Client: Which surface of this FCB group methyltransferase does the minibinder cover?

The target: MSTHPNPTGISNDGWKRVADDLTDAVRRVVAAIPEGTVATYGQIAEHVGIGPRQVGWALRHIPPGRQCPWHRVVNAQGRISEHGGEDRQRRLEAEGVEFDAHDRIDLEVFGLDLWEIDEGP

The starting binder: PTEEQFELYHSIFIAIVLMLDEITDEEIDRFERIYERYLNGSEEEKEEIAEEMREFLSYILEKYGISADLN

Backbone model:
Amino acid sequence: MSTHPNPTGISNDGWKRVADDLTDAVRRVVAAIPEGTVATYGQIAEHVGIGPRQVGWALRHIPPGRQCPWHRVVNAQGRISEHGGEDRQRRLEAEGVEFDAHDRIDLEVFGLDLWEIDEGP
Amino acid sequence: PTEEQFELYHSIFIAIVLMLDEITDEEIDRFERIYERYLNGSEEEKEEIAEEMREFLSYILEKYGISADLN
Repeated sequence: MSTHPNPTGISNDGWKRVADDLTDAVRRVVAAIPEGTVATYGQIAEHVGIGPRQVGWALRHIPPGRQCPWHRVVNAQGRISEHGGEDRQRRLEAEGVEFDAHDRIDLEVFGLDLWEIDEGP
Repeated sequence: PTEEQFELYHSIFIAIVLMLDEITDEEIDRFERIYERYLNGSEEEKEEIAEEMREFLSYILEKYGISADLN
């Protein structure tokens, strides 16, 4: 039986594995955000080694069976996205996170310190 | 099967977006619209939409010089 490798392309299973590995890297960082805190797309991106746009994209495509607390991910101004915003705000408030009069979270108070995320290599 | 093919197309595009910073916002928006239509479509509509995604993905692969088997 031939064991000839396919030298020019990624197999169908290979593409799924690439997508899953990168998405899972984002999921793992988000899963480490403690209750009562938030992190920005930029902080997650720095830890994973991709861009903040790619983080947002990855979060939208996490499979249903592999959910993470992505409601704790906010933009650089401390705002949550409008998509699903009332539910996410209620969840964050239940965790003790406060929104100001402009619907912003004070990242100095509630923001995750990057030095406290310890995923290991 | 059309579902397996669409999952492949979806996986390829996700991987490309995550690996290739040159993908434009317009290209991402187009992918998202096709994907959303697929999820909301009847079983008959899904076959047509999957072919539309294949054609879009073929365009992306050619534009960015990426090799992938879409079959």

Consultant: The binder's first helix lies across target Trp15, Val18, Ala19, Leu22 and Trp57. Its second helix and the preceding loop meet target Arg53, Gln54, Trp57 and Arg60. All structures and outcomes here are computed estimates, not measurements.

Client: What does L18R do?

Consultant: Binder Leu18 packs against target Leu22, Gln54 and Trp57. The variant ranks lower and has no reliable docked position. A charged side chain probably suits this largely nonpolar pocket poorly.

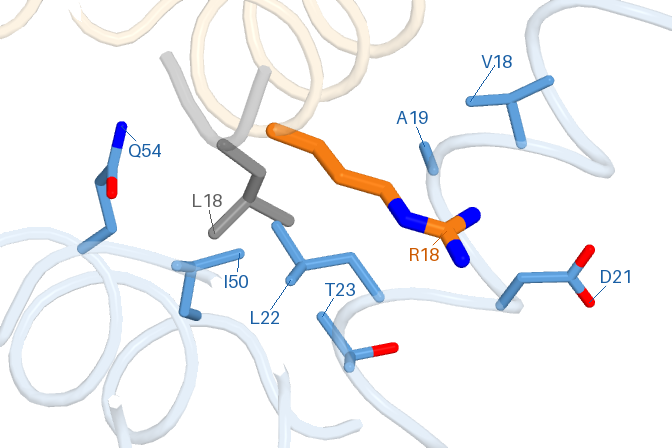
L18R near target Leu22 and Gln54, with the old side chain gray, the new one orange and target residues blue. These views use one predicted model apiece and draw its polar contacts as dashes; the description keeps to bonds found in a majority of the models.

Client: And S11A with D69N?

Consultant: Binder Ser11 rests on target Lys16, while Asp69 grazes target Asn12. The pair is predicted to be harmless, with no gain. Both contacts persist, suggesting that neither the hydroxyl nor the charge is essential.

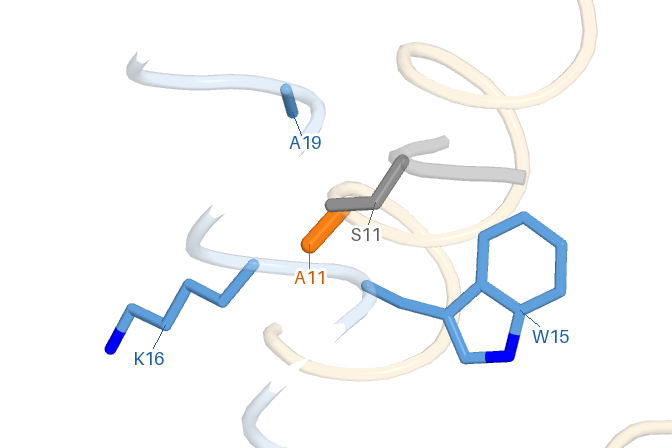
S11A beside target Trp15, Lys16 and Ala19.

Client: What about F31Y and S67L?

Consultant: Binder Phe31 lies against target Trp57, and Ser67 brushes target Thr8 and Trp15. The variant ranks about level with the parent sequence. Tyrosine preserves the aromatic contact, and leucine settles on target Thr8 without evident benefit.

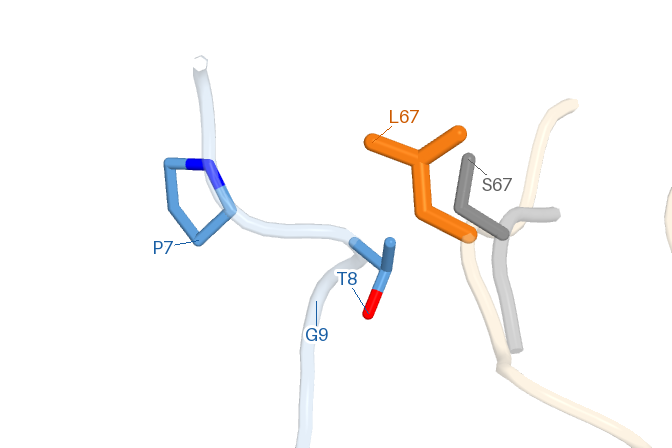
S67L beside target Pro7, Thr8 and Gly9.

Client: How do D21N and S67K fare?

Consultant: Binder Asp21 hydrogen-bonds to target Gln54 and, through a backbone bond, to Arg53; Ser67 makes only glancing contacts. Predicted binding is essentially unchanged. Asparagine retains just the backbone bond, perhaps the more important one, and lysine skims the target's N-terminal loop.

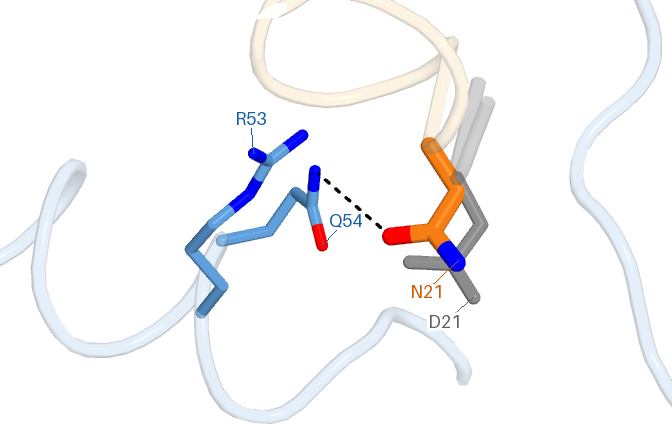
D21N with target Arg53 and Gln54.

Client: What happens with L8E and A68P?

Consultant: Binder Leu8 sits against target Asn12, and Ala68 against target Trp15. Together the replacements are predicted to weaken binding, and the binder's placement becomes uncertain. Glutamate may spoil the packing, or proline may constrain the loop.

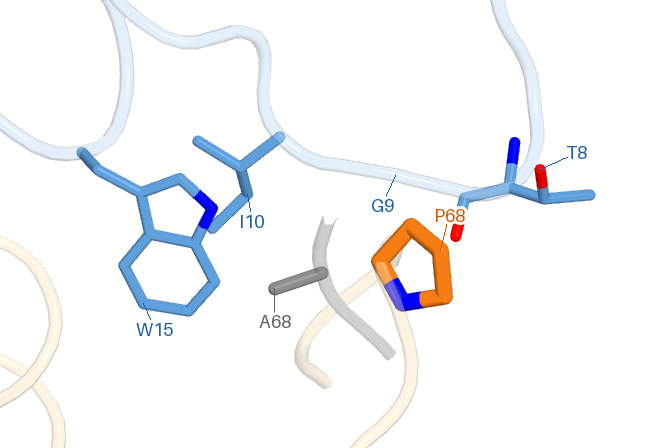
A68P near target Thr8 and Trp15, with the variant laid onto the earlier pose.

Client: And I14N with L18E?

Consultant: Binder Ile14 touches target Ala19, Trp57 and His61, beside Leu18 in its pocket. This variant is far inferior by the score, and no dependable complex emerges. Making two central hydrophobic residues polar probably costs too much, though their shares cannot be separated.

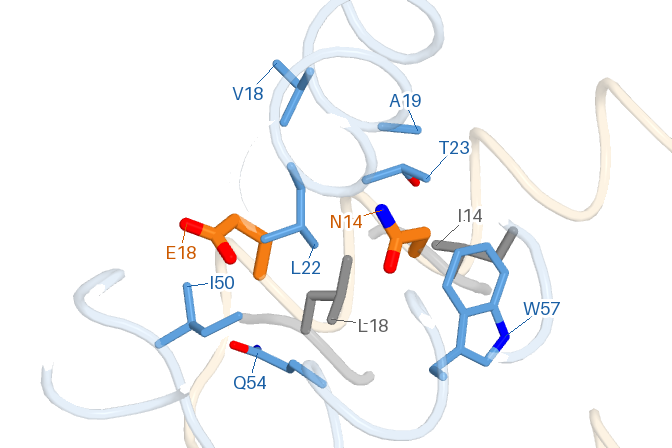
L18E and I14N near target Ala19, Leu22 and Trp57.

Client: What about I14A and Y35E?

Consultant: Binder Ile14 has those same partners, while Tyr35 only grazes target His61. The variant ranks higher and becomes the parent sequence. Ala14 keeps only target Trp57, Glu35 has no lasting partner, and binder Leu18 now reaches target Ala19. Some packing disappears elsewhere, so the contacts do not readily explain the gain, and either replacement could be responsible.

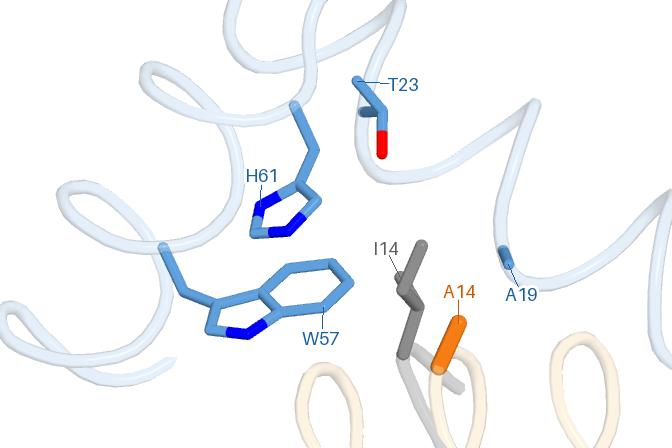
I14A among target Ala19, Trp57 and His61.

Client: How about I28M with S67E?

Consultant: In this parent sequence, binder Ile28 scarcely reaches target Arg53 and Trp57, and Ser67 brushes target Asn6 and Trp15. The pair is predicted to strengthen binding, so both carry forward. Met28 packs on target Trp57, as binder Phe13 and Phe31 do again, and Glu67 meets target Pro7. Flexible methionine may fit the indole ring better, but its effect is not isolated.

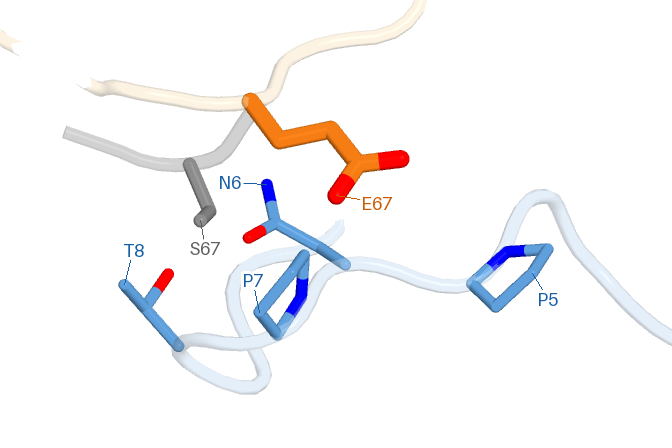
S67E beside target Pro5, Asn6, Pro7 and Thr8.

Client: What does A15E do?

Consultant: Binder Ala15 nestles against target Trp15 and Val18. The replacement is predicted to be harmful. Glutamate comes near the like charge of target Asp20, the binder shifts, and its Leu8, Ser11 and Ile12 lose their packing. Both bulk and repulsion may contribute.

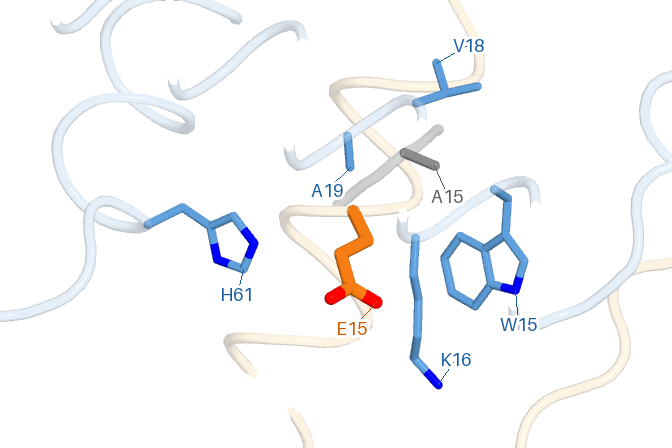
A15E among target Trp15, Val18, Ala19 and His61.

Client: And A14T?

Consultant: Binder Ala14 now makes only faint contact with target Ala19 and Trp57. Threonine is superior by the score and joins the parent sequence. It packs against target Ala19 and hydrogen-bonds to Trp57, while binder His10 regains its bond to target His61. A compact side chain offering both a methyl and a hydroxyl seems to suit this spot.

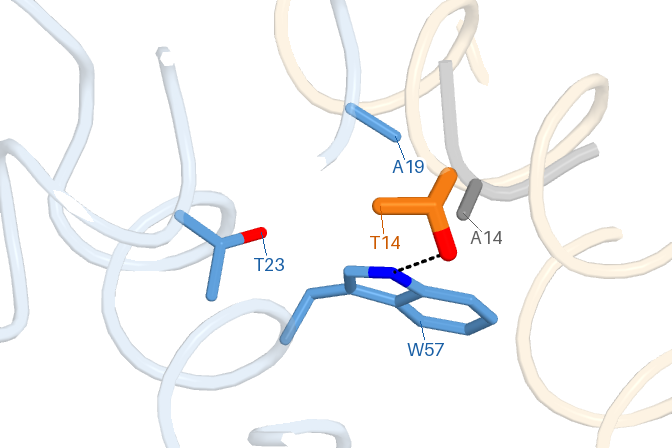
A14T beside target Ala19, Thr23 and Trp57.

Client: What happens with L18S?

Consultant: Binder Leu18 now contacts target Leu22, Gln54, Trp57 and Ala58, with a backbone hydrogen bond to Gln54. The variant ranks far lower. Serine reaches only target Leu22, and binder Asp21 loses its salt bridge to target Arg53. The pocket is probably left underfilled.

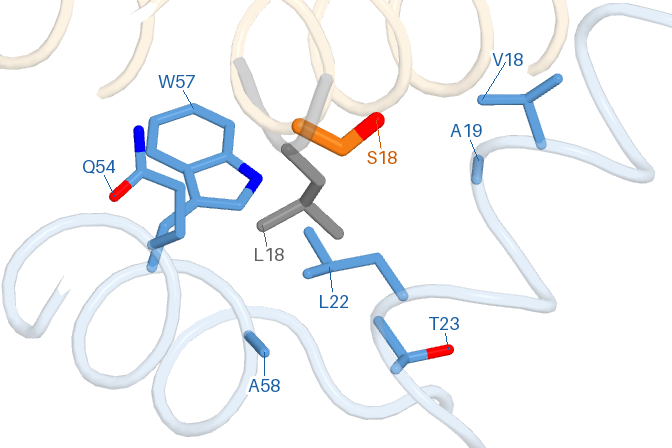
L18S facing target Leu22, Gln54, Trp57 and Ala58.

Client: How do T14R and D69L fare?

Consultant: Binder Thr14 engages target Ala19 and Trp57, whereas Asp69 hardly meets target Asn12. The pair is predicted to weaken binding greatly, and no trustworthy arrangement is found. Crowding by arginine is a plausible cause, although the leucine may contribute.

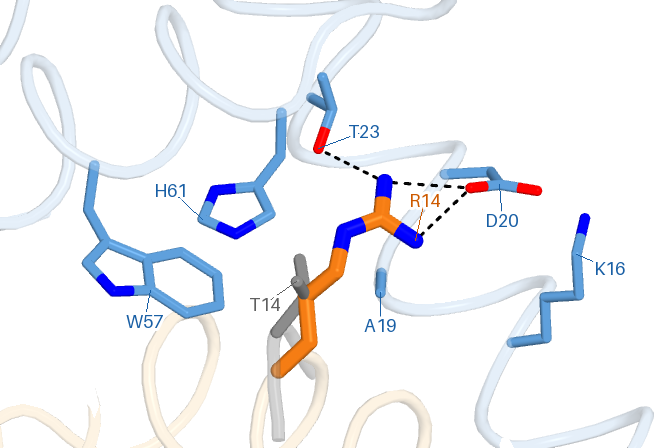
T14R near target Ala19, Trp57 and His61.

Client: What about L8A and A68M?

Consultant: Binder Leu8 leans on target Asn12, and Ala68 on target Trp15. The result is far inferior by the score. Ala8 loses steady contact, Met68 touches both those target residues, and binder Leu18 loses target Trp57. Changes at this edge may unsettle the center, but neither can be singled out.

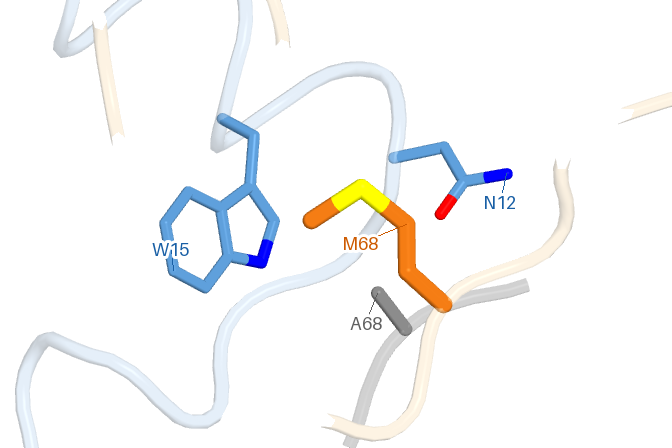
A68M beside target Asn12 and Trp15.

Client: And L8Y with A15K?

Consultant: Binder Leu8 contacts target Asn12, while Ala15 fits among target Trp15, Val18 and Ala19. The combination is predicted to be very harmful. Tyrosine merely brushes target Lys16. The new lysine forms a salt bridge to target Asp20, but binder Thr14 leaves target Ala19 and Val17 loses its backbone bond to target Gln54. Charge pairing apparently cannot make up for the disturbed fit.

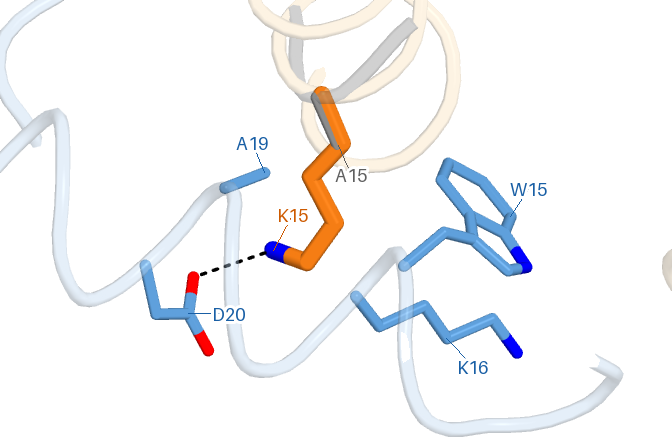
A15K near target Trp15 and Asp20, with the old binder laid onto the new pose.

Client: What do A15M and L18Y do?

Consultant: Binder Ala15 lies by target Trp15, Val18 and Ala19, and Leu18 occupies the pocket between target Leu22 and Trp57. This variant ranks much lower. Methionine loses target Ala19, while tyrosine adds target Ala19, Ile50 and a hydrogen bond to Thr23. However, binder His10 and Glu32 lose their bonds to target His61, so the extra bulk may disrupt the surrounding fit.

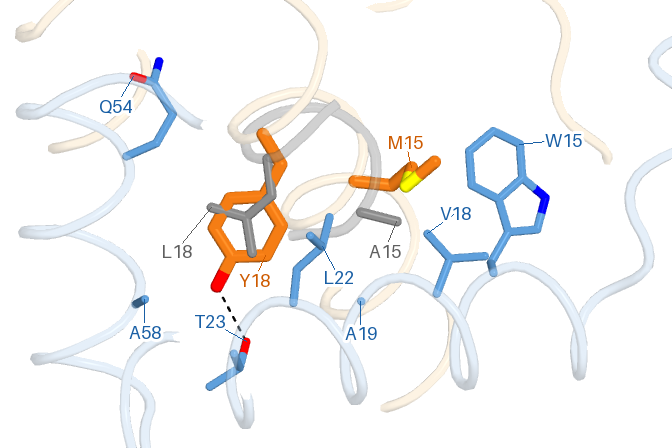
L18Y and A15M among target Trp15, Val18, Leu22 and Thr23.

Client: How about A15V with E35Q?

Consultant: Binder Ala15 has the same partners, and Glu35 grazes target His61. Little changes by the score, and the parent sequence stays. Valine keeps alanine's contacts, and glutamine remains peripheral. A modest nonpolar enlargement seems tolerable.

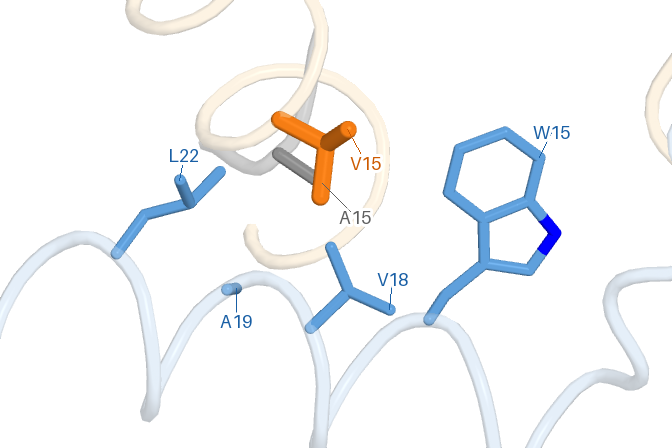
A15V against target Trp15, Val18 and Ala19.

Client: And A15D with T24L?

Consultant: Binder Ala15 again starts against target Trp15, Val18 and Ala19, and Thr24 just reaches target Arg53. The pair is predicted to weaken binding sharply. Aspartate pairs with target Lys16 but approaches target Asp20, leucine finds no stable partner, and the binder shifts. As with glutamate, a charge here is the likely trouble, though T24L may add to it.

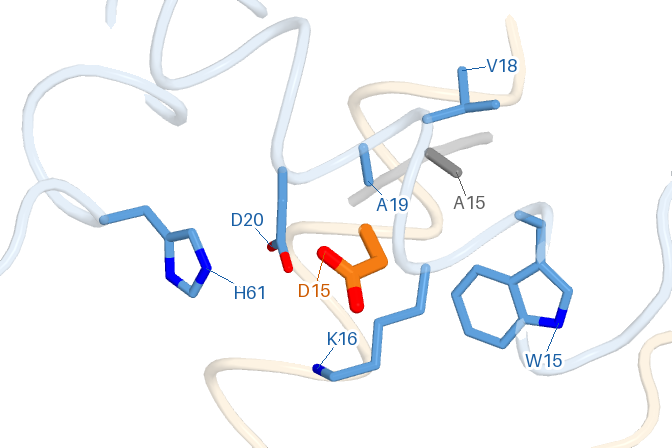
A15D near target Trp15, Lys16 and Asp20.

Client: Which design ranks highest overall?

Consultant: The one carrying I14T, I28M, Y35E and S67E. It ranks far above the start, and its interface is predicted with confidence.

Its sequence: PTEEQFELYHSIFTAIVLMLDEITDEEMDRFERIEERYLNGSEEEKEEIAEEMREFLSYILEKYGIEADLN

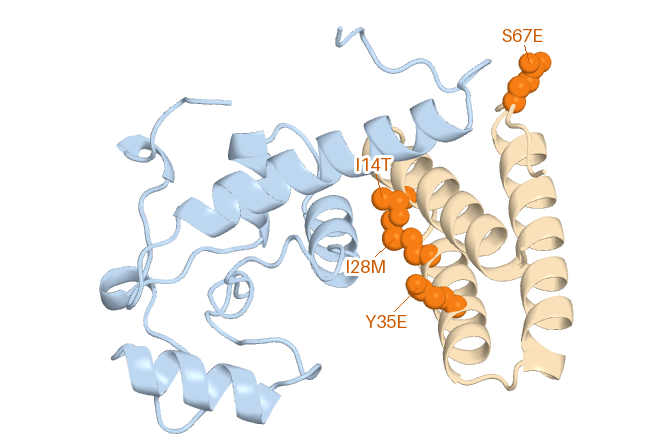
The final complex, with the target pale blue, the binder pale orange and side chains that differ from the start as orange spheres.

Client: So what does this target want from a binder?

Consultant: The predictions favor a closely fitted first helix. Binder position 18 wants leucine between target Leu22 and Trp57; arginine and serine each rank lower alone. Position 14 favors threonine, packing on target Ala19 and bonding to Trp57. Position 15 suits a small nonpolar residue, alanine or valine, against target Trp15 and Val18.

Around that center, the favored design covers target Trp57 with binder Phe13, Met28 and Phe31, and offers Asp21, Asp25 and Glu32 to target Arg53 and Arg60. Binder positions 11 and 67 appear tolerant. Keeping binder Leu8 and Ala68 is prudent, though they are only replaced in paired variants. The predictions argue against charged or bulky side chains at binder positions 14, 15 and 18, even where these offer a new salt bridge or hydrogen bond.